Student: The target is a MafI family immunity protein from Hafnia: MNIKYQEIENHLSSLLKALEQIFSSSEIAEVHEFIDYGEYGCALDTVMDIITDENKIINNYVLTKIINIYIIMDLDFDIARNKLSKYIIE

The starting binder is a nanobody, numbered sequentially along its chain: QVQLQESGGGLVQAGESLRLSCAASGGTSSLYSMGWFRQAPGKEREFVASIVVDRPEGYAMDFVKGRFTISRDNSKNTLYLQMNSLKPEDTAVYYCAAATNFGGGRRPDSYDYWGQGTQVTVSS

The predicted pose of the binder on its target:
Amino acid sequence: MNIKYQEIENHLSSLLKALEQIFSSSEIAEVHEFIDYGEYGCALDTVMDIITDENKIINNYVLTKIINIYIIMDLDFDIARNKLSKYIIE
Amino acid sequence: QVQLQESGGGLVQAGESLRLSCAASGGTSSLYSMGWFRQAPGKEREFVASIVVDRPEGYAMDFVKGRFTISRDNSKNTLYLQMNSLKPEDTAVYYCAAATNFGGGRRPDSYDYWGQGTQVTVSS
Repeated sequence: MNIKYQEIENHLSSLLKALEQIFSSSEIAEVHEFIDYGEYGCALDTVMDIITDENKIINNYVLTKIINIYIIMDLDFDIARNKLSKYIIE
Repeated sequence: QVQLQESGGGLVQAGESLRLSCAASGGTSSLYSMGWFRQAPGKEREFVASIVVDRPEGYAMDFVKGRFTISRDNSKNTLYLQMNSLKPEDTAVYYCAAATNFGGGRRPDSYDYWGQGTQVTVSS
């Protein structure tokens, strides 16, 4: 496995662990399935869609993990910050 | 530069099957993943299925899971979408897309290359 892809998987796994009390088991499984298929972009988009579509409330710890994944994937992390701003609780 | 060409669309009745093809040419060694999107009239492009070029199996969204299967023929650089048990709501223009880094997401802007689309129309 490419070391960069292994890094992305590690960050995604850490994010899913942080989401275990927020997402349902079926939502976690859906994200995990994308990871298993090597579809890391789809996995991240699925996390974002679940948060926004199901009105999940997250904290800054979860937000920071999401932003870090955007950064290591060379994605525009301001998109994540803007989309999730109304779902954050201190 | 990668070029994508879809074929296999057409008019079918509900319950019938179609197989879409997408031939890839050019610098295809740079591709990480390929996928299918669809766009019904008045709607945004919707992610349907994708496959990482080095993996044997692809992923399909729940709304088509069990009916649509994505696959790829490595020897021909050709992506397929087998569509079974078609429903009128599957009517759309179907687009092939490809991404070079970390795979495309579920969003159209994550894909670097696009085909022109092929029309699938399912009558009741």

Where do they meet?

Tutor: On a mostly helical surface of the target, including Tyr5, Phe34, Cys42, Met73 and the acidic Glu39, Asp45 and Asp49. All structures and binding effects here are computed, and none is measured.

Student: What does R55K do in the binder's CDR2?

Tutor: Predicted affinity is lower. Arg55 hydrogen-bonds to the backbone of target Asp36, while the lysine variant has no reliable pose to examine. Positive charge alone seems insufficient.

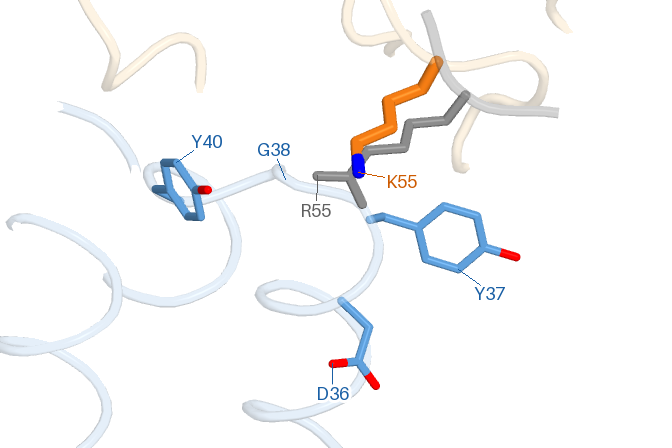
R55K near target Asp36 and Tyr37, with the old side chain gray, the new one orange and target residues blue. Dashes in these pictures mark polar contacts in a single prediction; the text goes by what most predictions agree on, which may be fewer bonds.

Student: And S50Y, also in CDR2?

Tutor: It is predicted to diminish binding sharply. Ser50 hydrogen-bonds to target Glu39. With tyrosine the complex cannot be modelled confidently, perhaps because the ring has no room.

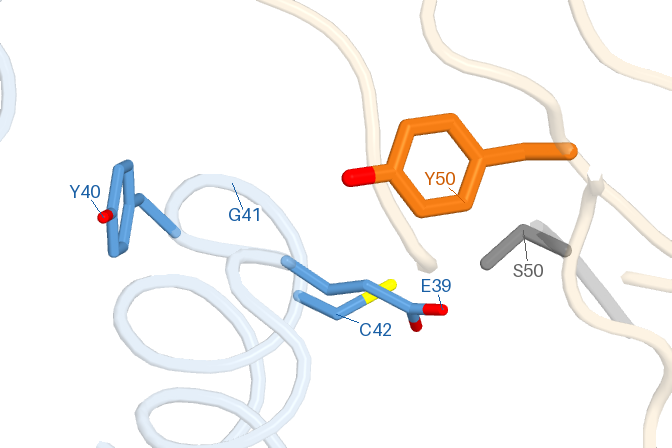
S50Y beside target Glu39 and Cys42.

Student: What about R106K in CDR3?

Tutor: It is expected to help, and joins the working design. Like arginine, lysine lies against target Phe34, Cys42 and Asp45, hydrogen-bonds to Asp45 and Thr46, and forms a salt bridge with Asp49. It also packs against Thr46, so its slimmer tip may fit better.

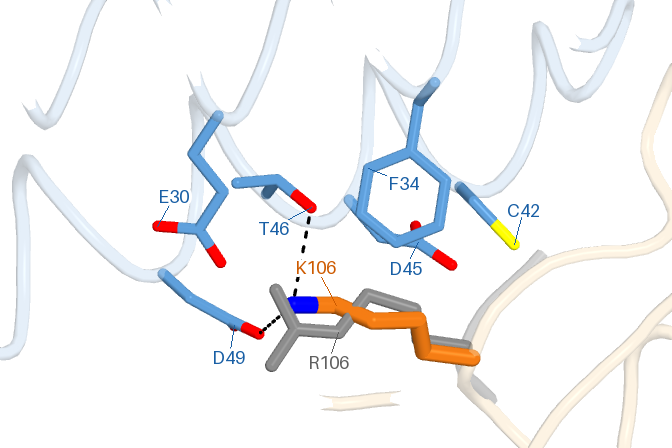
R106K among target Phe34, Cys42, Asp45, Thr46 and Asp49.

Student: E57T, in CDR2?

Tutor: It is predicted to be tolerated, with about the same affinity, so Glu57 stays. Either side chain only grazes target Tyr37.

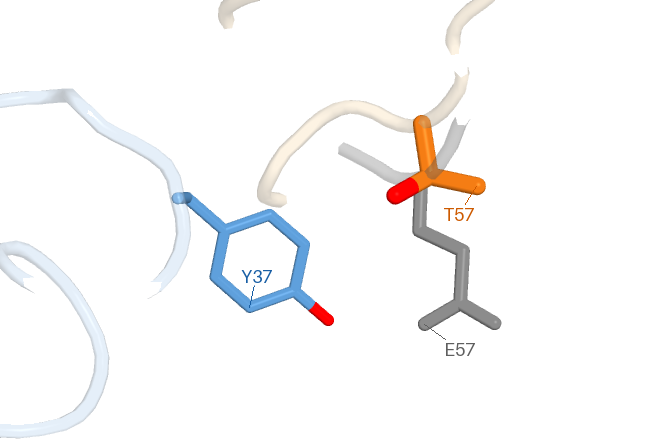
E57T next to target Tyr37.

Student: How does R55M compare?

Tutor: It is expected to hurt. Methionine rests against target Tyr37 but cannot replace arginine's hydrogen bond to Asp36. Binder Phe102 also loses a backbone bond to target Gly41. The added packing apparently fails to compensate.

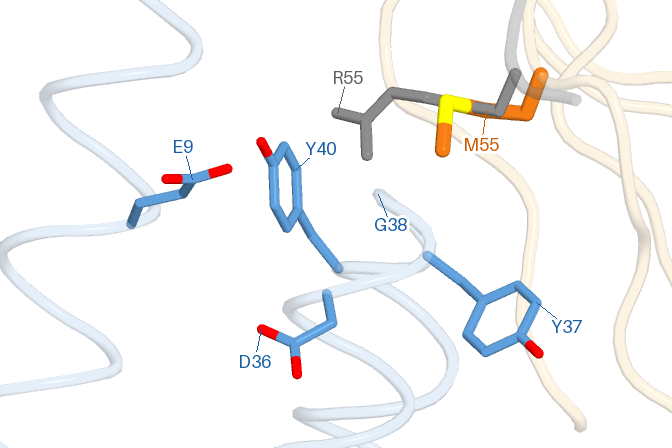
R55M near target Asp36 and Tyr37.

Student: What happens with V52A in CDR2?

Tutor: Predicted affinity drops. Valine packs against target Gly38 and Glu39, whereas alanine offers just a backbone hydrogen bond to Glu39. Binder Arg55 gains contact with target Tyr37, but valine's lost bulk probably matters more.

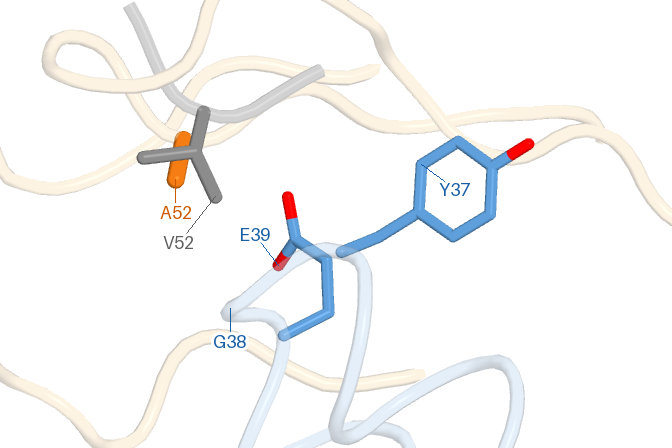
V52A beside target Gly38 and Glu39.

Student: And Y32R in CDR1?

Tutor: It is predicted to boost binding, and is carried forward with R106K. Tyrosine packs on target Tyr5 and hydrogen-bonds to the Gly38 backbone, while arginine only brushes Tyr5. Other contacts shift: Arg55 switches its bond from target Asp36 to Tyr37, Tyr59 trades target Glu33 for Glu39, Val52 leaves Gly38, and binder Asn101 reaches target Asp74. The gain may come from this rearrangement, or from adding positive charge near an acidic target.

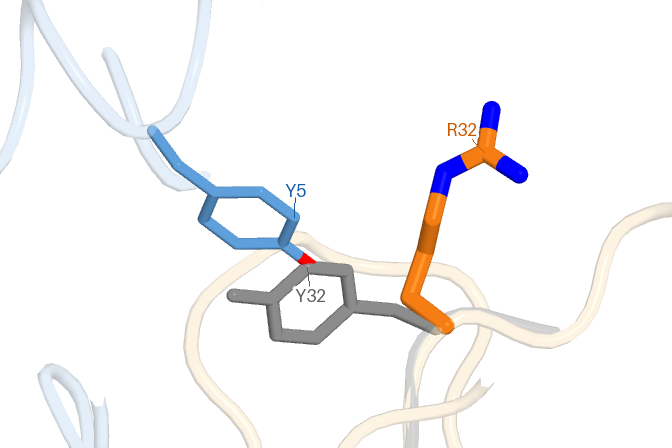
Y32R near target Tyr5, with the old binder laid onto the new pose.

Student: What about R32M at that position?

Tutor: Predicted affinity is much lower. Methionine also just skims target Tyr5, so direct contacts don't explain the gap. Binder Arg55 exchanges its bond to target Tyr37 for packing on Gly38, suggesting that Arg32 acts indirectly.

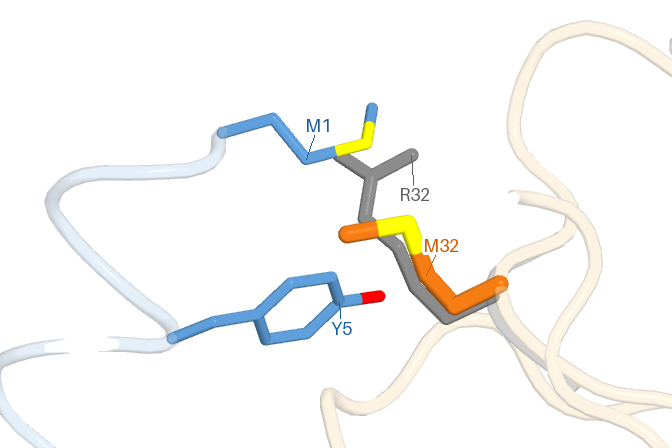
R32M near target Met1 and Tyr5.

Student: G103T, in CDR3?

Tutor: It is expected to hurt badly. Gly103 makes a backbone-to-backbone hydrogen bond with target Gly41. Threonine packs on Leu75 instead, and the Arg55 bond to Tyr37 and the Asn101 contact with Asp74 both disappear. A branched side chain may distort the loop.

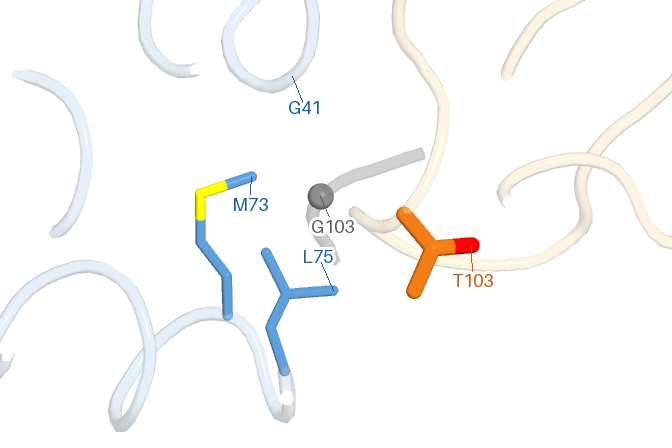
G103T among target Gly41, Met73 and Leu75.

Student: How does V52A fare with Arg32 present?

Tutor: Again it is predicted to diminish binding. Valine now packs against target Tyr5; alanine loses that and scarcely reaches Glu39. Binder Phe102 gains contact with target Asp74, apparently too little to compensate.

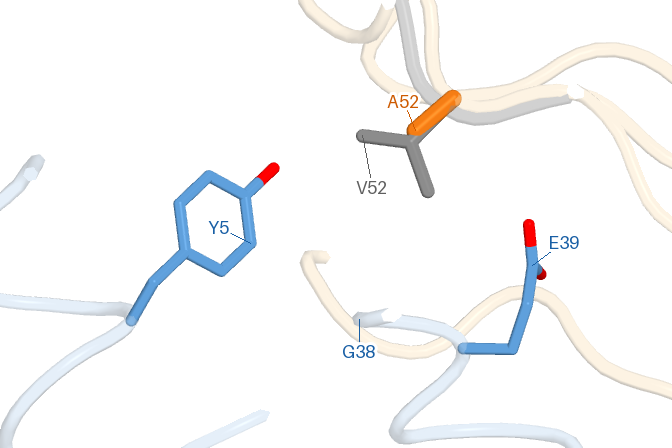
V52A near target Tyr5, Gly38 and Glu39.

Student: And G105N in CDR3?

Tutor: It is predicted to be very damaging. Glycine lightly touches target Gly41, Cys42 and Asp45. Asparagine presses on Gly41 and Cys42, while binder Gly103 and Lys106 lose their hydrogen bonds to Gly41 and Thr46. Arg55 also moves its bond from Tyr37 to Tyr40. The extra bulk probably pushes the loop out of place.

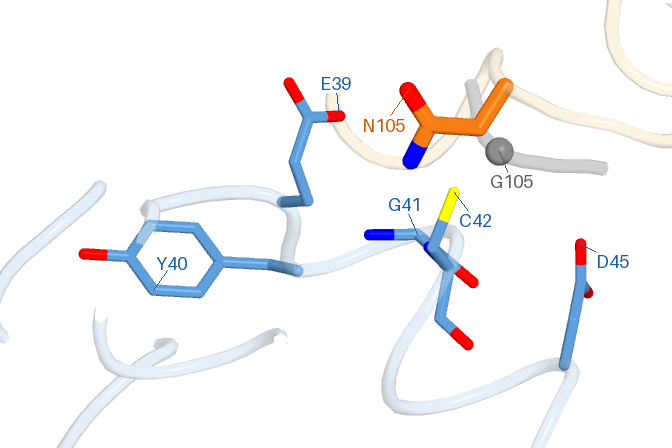
G105N against target Gly41, Cys42 and Asp45.

Student: What does S50A do?

Tutor: Predicted affinity is higher, and the working design becomes Y32R+S50A+R106K. Alanine gives up serine's hydrogen bond to target Glu39, only grazing it and Cys42. Binder Met61, in the framework, now packs on target Phe34, Tyr37 and Glu39, although Tyr59 loses packing and Gly103 loses its bond to Gly41. A smaller residue may let this face settle differently, which also fits the tyrosine result.

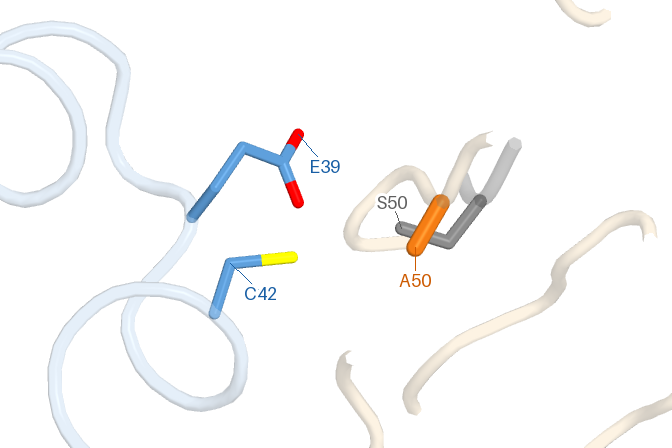
S50A beside target Glu39 and Cys42.

Student: And V52A on this background?

Tutor: It is still expected to hurt. Both residues bond through their backbone to target Glu39, but alanine swaps valine's packing on Tyr5 and Glu39 for Gly38. Tyr59 displaces Met61 from target Phe34 and Tyr37, and Arg55 loses its bond. Valine seems to support its neighbours too.

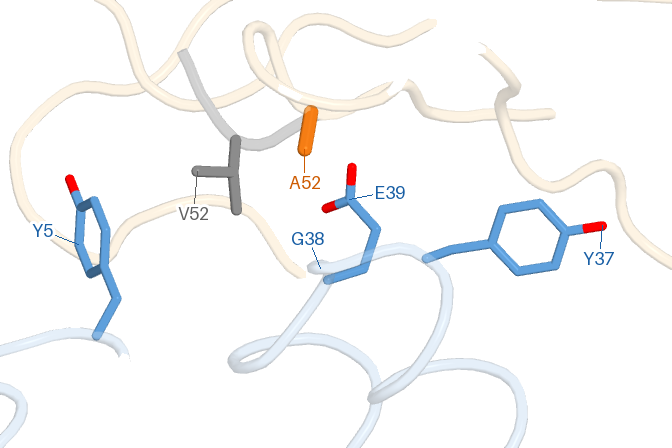
V52A among target Tyr5, Gly38 and Glu39.

Student: What about P56K in CDR2?

Tutor: Predicted affinity falls steeply. Neither residue makes lasting contact with the target, yet Met61 leaves target Phe34 and Tyr37, and Arg55 shifts its bond from Tyr37 to Tyr40. Gly103 does regain its bond to Gly41. Proline's rigid ring may hold CDR2 in shape.

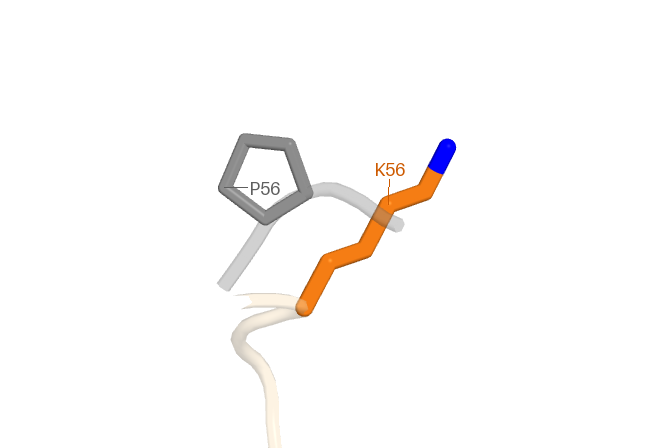
P56K, with no target residue close enough to be drawn.

Student: K106R, restoring the original residue?

Tutor: It is predicted to be damaging. Arginine makes a salt bridge with target Asp49, which lysine lacks in this design, but gives up packing on Phe34 and Cys42. Met61 loses contact with target Tyr37, and binder Arg107 loses its backbone bond to Asp45. Fit appears to outweigh the salt bridge.

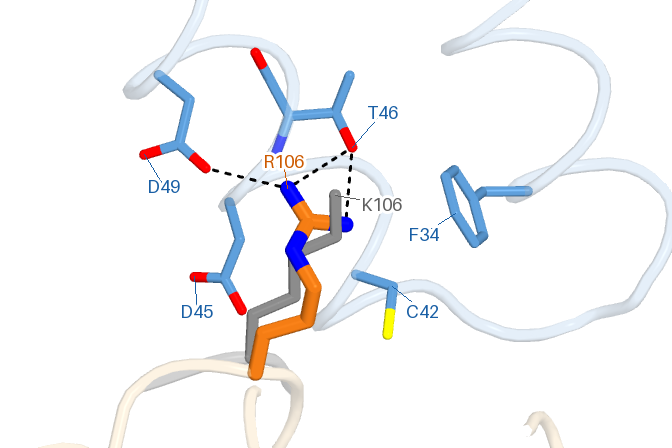
K106R among target Phe34, Cys42, Asp45 and Asp49.

Student: How about Y59F in CDR2?

Tutor: Predicted affinity is lower. Tyr59 hydrogen-bonds to target Glu39 and the Tyr37 backbone. Phenylalanine, lacking the hydroxyl, packs on Phe34 and Glu39 instead, and Met61 loses its packing. The hydroxyl probably positions the ring.

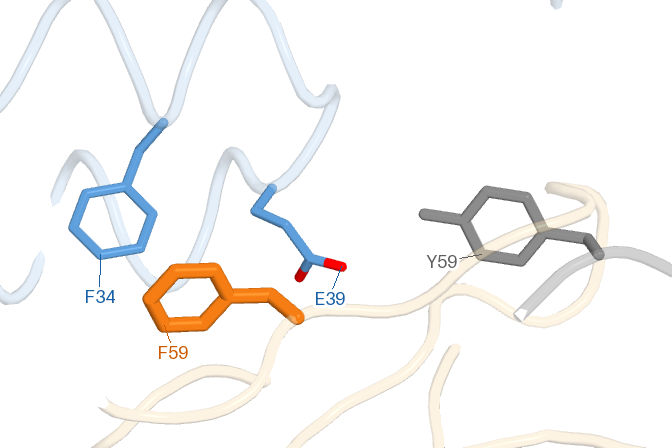
Y59F near target Phe34 and Glu39, with the old binder laid onto the new pose.

Student: And G104M in CDR3?

Tutor: It is predicted to diminish binding greatly. Gly104 just touches target Gly41 and Cys42, and the methionine variant yields no trustworthy pose. The loop may need glycine's small size or flexibility.

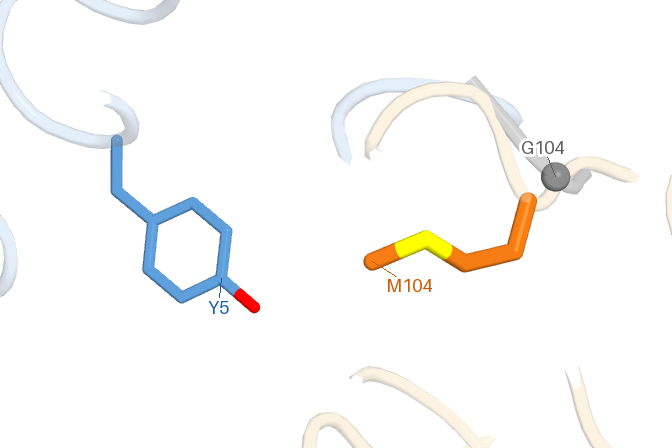
G104M with target Tyr5.

Student: Which design is best overall?

Tutor: Y32R+S50A+R106K, with a confidently modelled interface and much higher predicted affinity than the start: QVQLQESGGGLVQAGESLRLSCAASGGTSSLRSMGWFRQAPGKEREFVAAIVVDRPEGYAMDFVKGRFTISRDNSKNTLYLQMNSLKPEDTAVYYCAAATNFGGGKRPDSYDYWGQGTQVTVSS

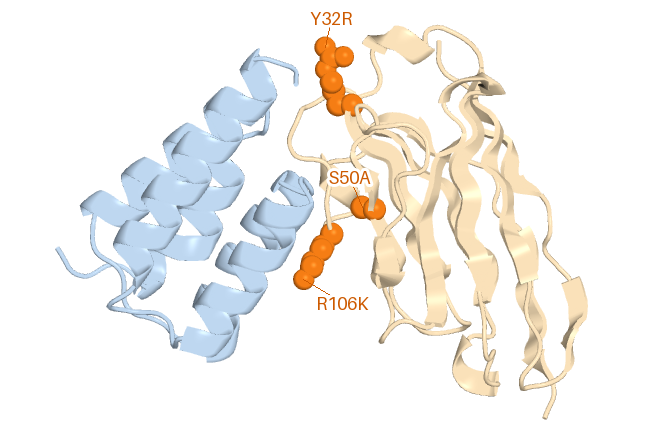
The final complex, with the target pale blue, the binder pale orange and the side chains that differ from the start as orange spheres.

Student: So what does this target want from a binder?

Tutor: In CDR3, the predictions favor lysine at 106, lying along target Phe34, Cys42 and Asp45 and bonding to Thr46, with glycines at 103 to 105. Phe102 packs on target Lys4, Tyr5, Ile8 and Met73, though no variant tests it.

In CDR2, they favor a small alanine at 50, valine at 52 against target Tyr5 and Glu39, and proline at 56. Arg55 and Tyr59 supply hydrogen bonds to the Tyr37 backbone, with Tyr59 also bonding to Glu39, while framework Met61 covers Phe34 and Tyr37. Arginine is preferred at 32 in CDR1 despite little direct contact.

They argue against adding bulk at 50 or in the glycine stretch, trimming Val52, replacing Pro56, and trading the polar groups at 32, 55 or 59 for purely hydrophobic ones.